Target, dTDP-4-dehydrorhamnose 3,5-epimerase from Flavobacteriales: MELPGIIEGGKHSDDRGNLFFNRNFDASEIKRIYFIENKDIHFVRGWTGHKIEQRWFTASHGSFIIKLVTLEDFEKSKKEPQIFEFELNSKKLDIIHIPKGYATAIQSKETDSKLLVMADYRLGEINDDYRYPLDYFENL

Starting binder, a 65-residue minibinder: QPLSRKERHLRYLQAELAEVQERKANGGKIVNQEGGQTADARIAFLRREIAKVEQEVAEERQAQQ

A model of the two together, with the target as the first chain:
């Protein structure tokens, strides 16, 4: 199972303002994008997972806590699943890579946070949206 | 008795199926949920997942007897 991780980006500032960039990200696989805005900082969006599709998250505004658990751990009903947790802010175009086989839970850390989601499949191309209730694992 | 994880998952999927079916019956489209499915495609996907989880719940109950 490939591990999720941060593709570290950067920021350049000069008299013109800021350039946010990511030299380590290959955008050629991206087939669609969308934004997520949660209604408030208490709302958690999830669990949503994909077996075929990959996703990449970056904060265009504000900041997020992103938790990931493999779909395998949901299916096996693991007593103590492995949880990957990332803090994602909008300071330098860091990108979280979410391989296939992971479900995510997304929570905004501050108001007006906006998350850009990139995916490697076109809208409607595949049936690949697996959902679990947020309280599936006790004490997450 | 509290519901098991599989029972809670089953109820969660059944609730989504009912919502999608209601929206389709009212002329709406629930086609652009994250992942982008037509209402018919989502209904078919959910029915397959529900059948799988129903079998898992039945296996849990048998293992407890």
């Amino acid at each position: 199972m490939e591990l999720p991780g941060i593709i570290e980006g950067g920021k350049h500032s000069d008299d013109r303002g800021n350039l946010f960039f990511n030299r380590n990200f290959d955008a050629s696989e991206i087939k669609r994008i969308y934004f997520i805005e949660n209604k408030d900082i208490h709302f958690v969006r999830g669990w949503t997972g994909h077996k075929i599709e990959q996703r990449w998250f970056t904060a265009s505004h504000g900041s997020f806590i992103i938790k990931l658990v493999t779909l395998e751990d949901f299916e096996k009903s693991k007593k103590e699943p492995q949880i990957f947790e990332f803090e994602l802010n909008s300071k330098k175009l860091d990108i979280i890579h979410i391989p296939k086989g992971y479900a995510t839970a997304i929570q905004s850390k501050e108001t007006d946070s906006k998350l850009l989601v990139m995916a490697d499949y076109r809208l409607g191309e595949i049936n690949d949206d697996y959902r679990y209730p947020l309280d599936y694992f006790e004490n997450l | 008795q509290p519901l098991s994880r599989k029972e809670r998952h089953l109820r969660y999927l059944q609730a989504e199926l009912a919502e999608v079916q209601e929206r389709k019956a009212n002329g709406g489209k629930i086609v652009n949920q994250e992942g982008g499915q037509t209402a018919d495609a989502r209904i078919a996907f959910l029915r397959r997942e529900i059948a799988k989880v129903e079998q898992e719940v039945a296996e849990e109950r048998q293992a407890q007897q």

The site centred on a target stretch running from L123 to Y136, rich in aromatic and charged side chains. The binder's first helix lay against target R131, Y132, P133 and Y136, and its second against N127, D129 and Y130. The loop between them reached target Y34, G124 and N127. All structures and effects on binding were computed by a structure prediction model, not measured.

Trial 1 made A41D in the second helix, and predicted binding surpassed that of the starting design. Alanine and aspartate both only grazed target N127. Nearby, binder G35 gained a backbone hydrogen bond with target G124, while binder R42 stopped resting against target D129. The benefit may therefore have come indirectly, through the seating of the loop. This variant became the running best.

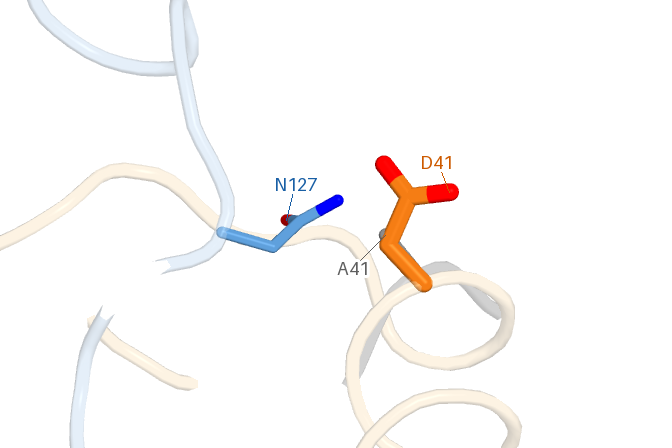
A41D beside target N127, with the old side chain in gray, the new one in orange and target residues in blue. Here and below, any dashes link polar atoms that lie close in one sampled model; the discussion ignores those that don't recur across predictions.

For R5A in trial 2, the model expected binding to hold. This first-helix arginine had hydrogen-bonded to target S77, K78 and Y136, touched Y136 and F137, and formed a salt bridge with E138. Alanine kept only the contact with Y136, so that extensive polar network apparently added little on balance. The running best was unchanged.

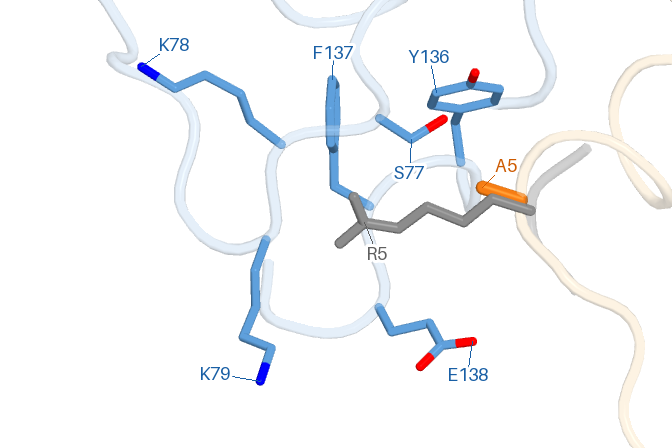
R5A with target S77, K78, Y136, F137 and E138.

In trial 3, the binder with Y12P/K52L was predicted to underperform the running best by a wide margin. The tyrosine had lain across target R131, Y132 and P133, whereas proline merely brushed P133. Leucine lost the lysine's salt bridge to target E75, along with its unfavorable proximity to target K51. Proline removes an aromatic surface and tends to break a helix, making it the likelier cause, though neither replacement was tested alone.

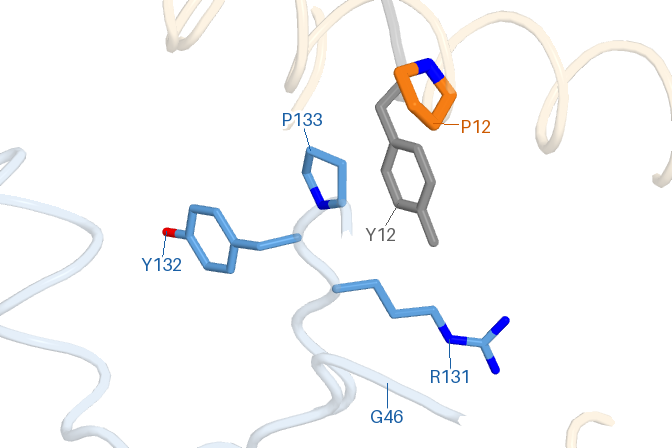
Y12P with target R131, Y132 and P133.

Trial 4 combined R5A/R8K/G35S, and the computed result was improved binding. Binder A5 again touched only target Y136. Lysine at position 8 gave up the arginine's salt bridges to target D135 and E138, but kept the hydrogen bond to the D135 backbone and settled against that residue. Serine preserved the loop's backbone bond with target G124 and may have restrained a flexible position. Since R5A alone had been neutral, the gain probably involved the other replacements or the combination. All three were carried forward.

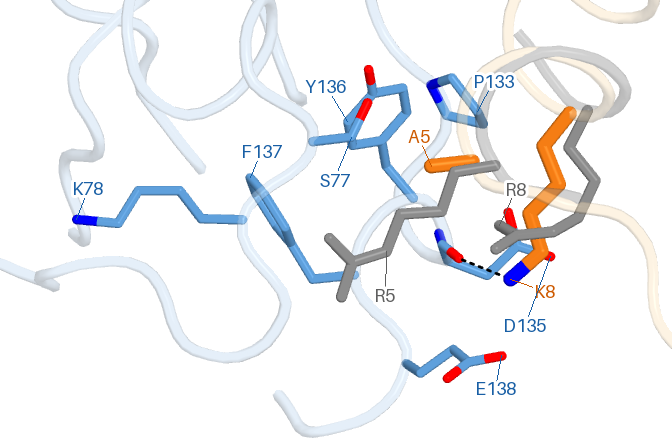
R5A and R8K with target S77, D135, Y136 and E138.

Computationally, the binder carrying R42K in trial 5 bound unfavorably compared with the running best. In the second helix, the arginine's hydrogen bond to the backbone of target D129 gave way to a salt bridge with the same residue, and the charge remained close to target R131. Binder E16 also lost its salt bridge to R131, and binder Q37 no longer lay against target N127. Arginine's reach and hydrogen-bonding geometry seemed to matter beyond its charge.

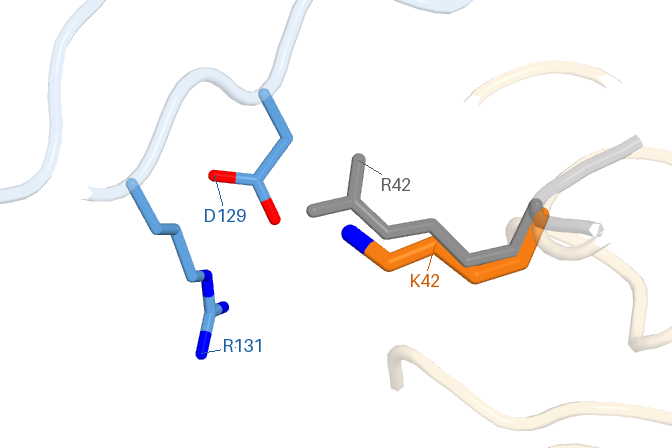
R42K with target D129 and R131.

Trial 6 introduced E16Q/E34W/S35K, and modelled binding trailed far behind that of the running best. Glutamine still touched target R131 but could not form a salt bridge. In the loop, tryptophan stayed against target Y34 but lost the glutamate's hydrogen bond to it and its salt bridges to target R32 and R55. Lysine added bonds to target H50 and D129. Leaving the target's arginines without acidic partners plausibly outweighed those additions.

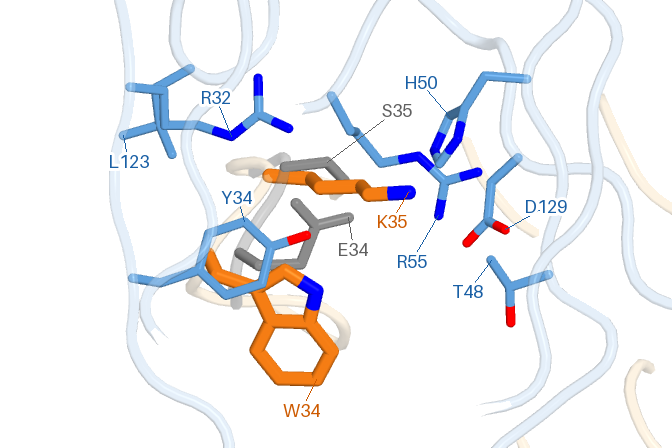
E34W and S35K with target R32, Y34, H50, R55 and D129.

For E34R/Q37P/F45Y in trial 7, the model expected binding to fall sharply. Arginine bonded to target Y34, H50 and D129, but placed a positive charge near target R55 and R131. Proline lost the glutamine's hydrogen bond to target N127, and tyrosine kept the phenylalanine's contact with target Y130 but not D129. The charge reversal was a reasonable suspect, although any of these replacements could have contributed.

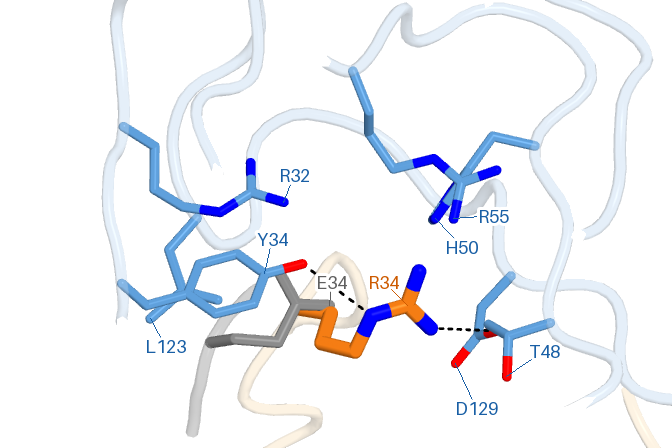
E34R with target R32, Y34, H50, R55 and D129.

The binder with E34Y/D41L/F45W, in trial 8, was predicted to underperform the running best severely. The new tyrosine touched target Y34 and I36 and hydrogen-bonded to target R45, but the salt bridges to target R32 and R55 were gone. Leucine lay against target N127 as aspartate had, while tryptophan reached only target Y130. The larger side chains apparently did not make up for the lost charge pairing and altered fit.

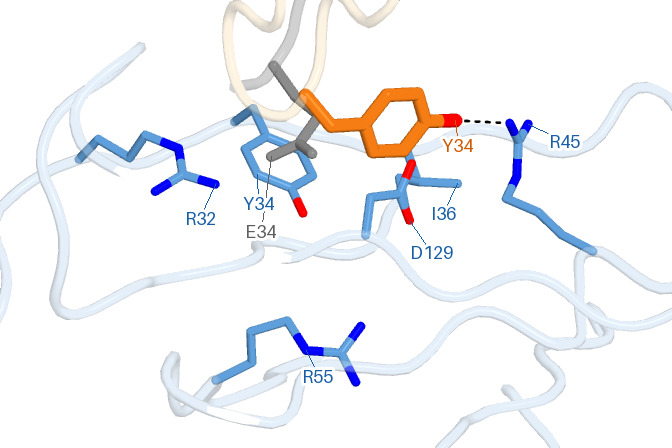
E34Y with target R32, Y34, I36, R45 and R55.

Trial 9 made Q37E in the loop, and predicted binding was unaffected. Glutamate stayed against target N127 but lost the hydrogen bond and brought a negative charge near target D129. Binder D41 picked up a hydrogen bond to N127, perhaps compensating. The running best kept its glutamine.

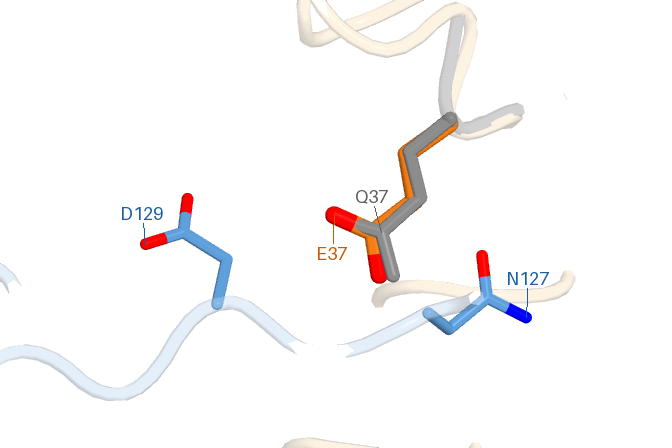
Q37E with target N127 and D129.

In trial 10, the binder carrying H9A/F45L/E49D bound very unfavorably in the calculation compared with the running best. Histidine had hydrogen-bonded to the backbone of target R131 and nestled against Y132 and Y136. Binder F45 and E49 had both covered target Y130. The model could not place the variant reliably, so no new contacts could be read. Shortening side chains on both helices at once may have removed too much support.

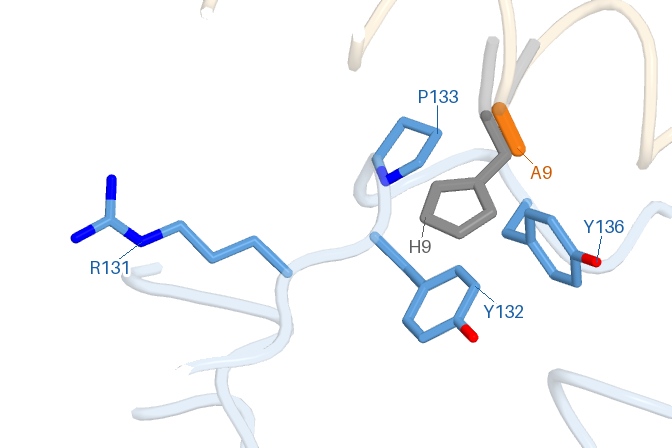
H9A with target R131, Y132, P133 and Y136.

Trial 11 paired G28E/E56D, and predicted binding surpassed that of the running best. Neither loop position 28 nor second-helix position 56 made lasting contact with the target, before or after. Binder K52 lost both its salt bridge to target E75 and its proximity to target K51. The contacts did not explain the gain. Both replacements were carried forward.

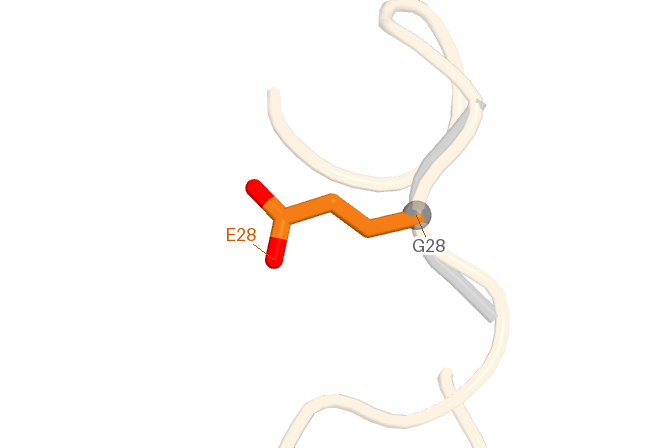
G28E, with no target residue near enough to be drawn.

For L13R/E34F in trial 12, the model expected binding to drop steeply. The first-helix leucine had only skimmed target R131, while the glutamate had paired with target R32 and R55. No dependable arrangement of the complex emerged. Putting a positive charge near R131 and removing an acid from beside the other arginines could each have hurt.

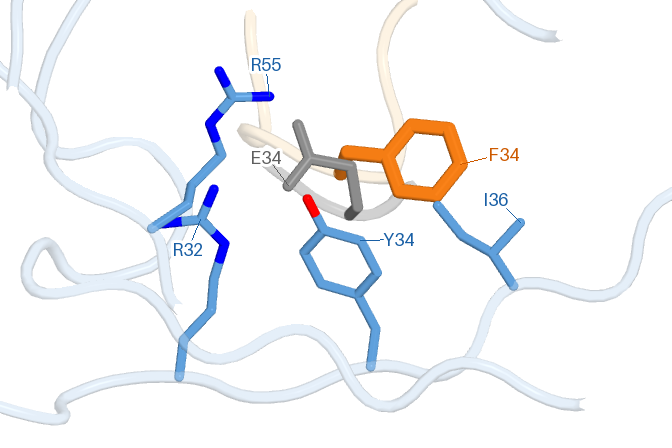
E34F with target R32, Y34, I36 and R55.

In trial 13, the binder with G36T/F45T was predicted to fall well short of the running best. Threonine in the loop made firmer contact with target L123 than glycine had. Threonine at position 45 hydrogen-bonded to target N127, but gave up the ring's broad contact across N127, D129 and Y130. Binder E34 also lost its salt bridges and its hydrogen bond to target Y34, suggesting that the loop had shifted.

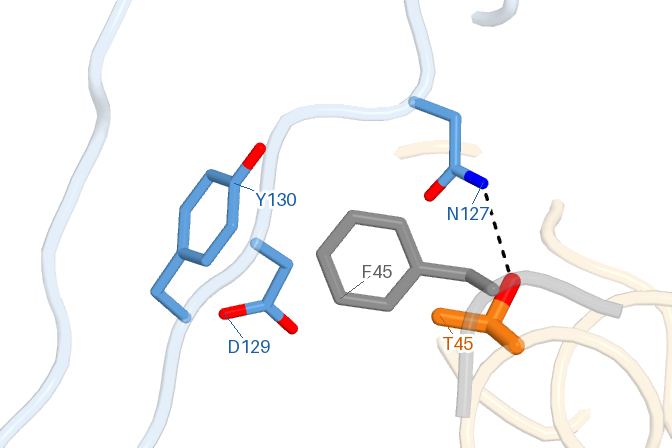
F45T with target N127, D129 and Y130.

Trial 14 made D41T, and the computed result was essentially unchanged binding. Threonine rested against target N127 as aspartate had, although binder Q37 eased away from it. A negative charge thus seemed unnecessary here, and a small polar side chain may have been enough. The running best retained D41.

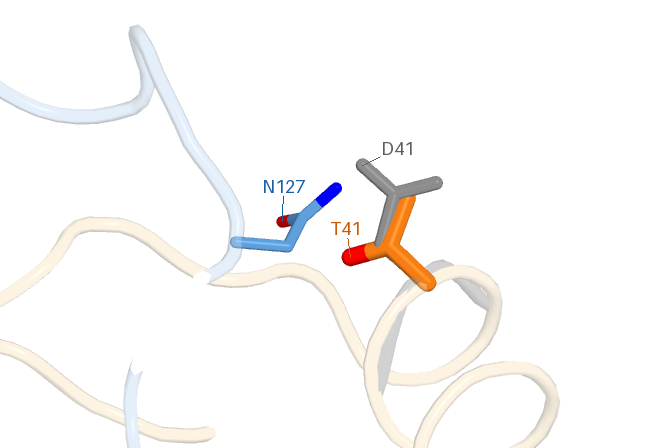
D41T beside target N127.

Computationally, the binder carrying H9F/S35K in trial 15 bound less well than the running best. Phenylalanine touched target Y132, P133 and Y136 but could not supply the histidine's hydrogen bond to the R131 backbone. Binder A5 and K8 lost their contacts too. Lysine kept the backbone bond with target G124 and reached H50 and D129, but sat near the positive target R32. Either the missing hydrogen bond or that repulsion could have been responsible.

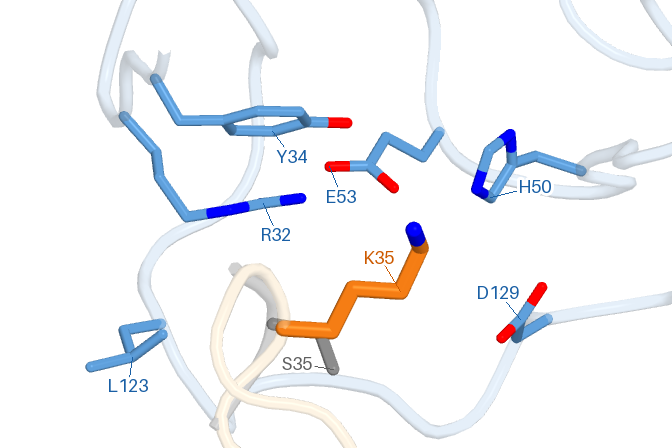
S35K with target R32, H50 and D129.

Trial 16 changed the loop with G36I/Q37S, and modelled binding trailed that of the running best. Isoleucine made only glancing contacts with target L123, G124, I126 and N127, and serine lost the glutamine's hydrogen bond to N127. Binder E34 traded its side-chain bonds with target R32, Y34 and R55 for a salt bridge to target R45. As in trial 13, a branched residue at position 36 coincided with disruption at E34, hinting that glycine allowed the loop its preferred shape.

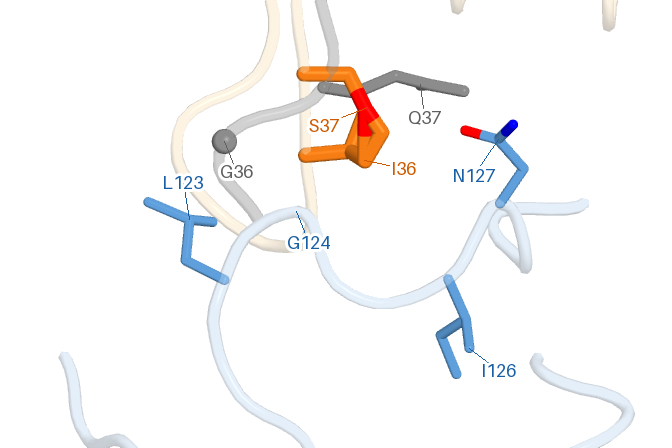
G36I and Q37S with target L123, G124, I126 and N127.

For A5M/K8R/Y12R in trial 17, the model expected a large fall in binding. Methionine extended to target S77 and F137 as well as Y136, but arginine at position 8 lost the hydrogen bond to the target D135 backbone. Arginine at position 12 formed a salt bridge with D135 and kept contact with P133, while leaving R131 and Y132. Binder H9 also lost its bond to the R131 backbone. Removing the tyrosine ring was a plausible cause, though it was not isolated.

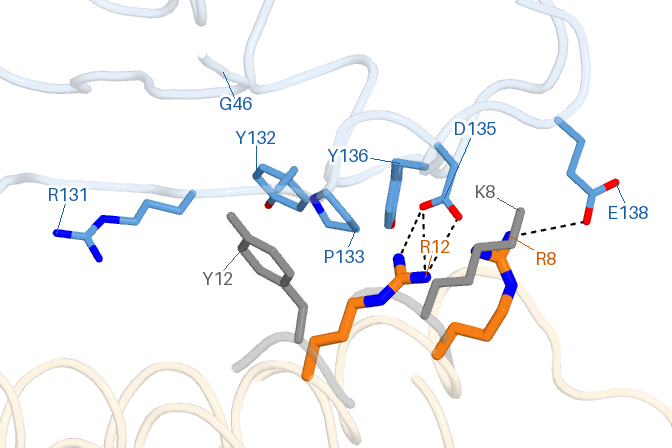
Y12R and K8R with target R131, Y132, P133, D135 and Y136.

The best design overall came from trial 11 and carried R5A/R8K/G28E/G35S/A41D/E56D. It was predicted to bind far better than the starting binder, with a confidently modelled interface.

Its sequence: QPLSAKEKHLRYLQAELAEVQERKANGEKIVNQESGQTADDRIAFLRREIAKVEQDVAEERQAQQ

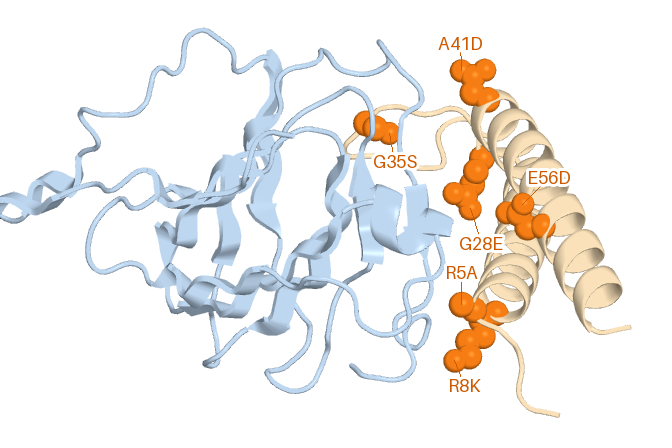
The whole final complex, with the target in pale blue, the binder in pale orange and side chains that differ from the start as orange spheres.

For this target, the predictions favored a binder with rings at H9 and Y12 against the target's R131 to Y136 stretch, the histidine also bonding to the backbone. On the second helix, they favored F45 over target D129 and Y130, and arginine rather than lysine at position 42. In the loop, they favored E34 between target R32 and R55, followed by a small S35 and G36. Binder E16 supplied an acidic partner for target R131. Apart from R42, these preferences rested on combined replacements and were correspondingly less certain.

There was more latitude elsewhere, with alanine sufficient at binder position 5, glutamine or glutamate at 37, and aspartate or threonine at 41. The predictions argued against proline in the first helix, bulky loop residues, added positive charge near the target's arginines, and giving up ring contacts or backbone hydrogen bonds for new salt bridges.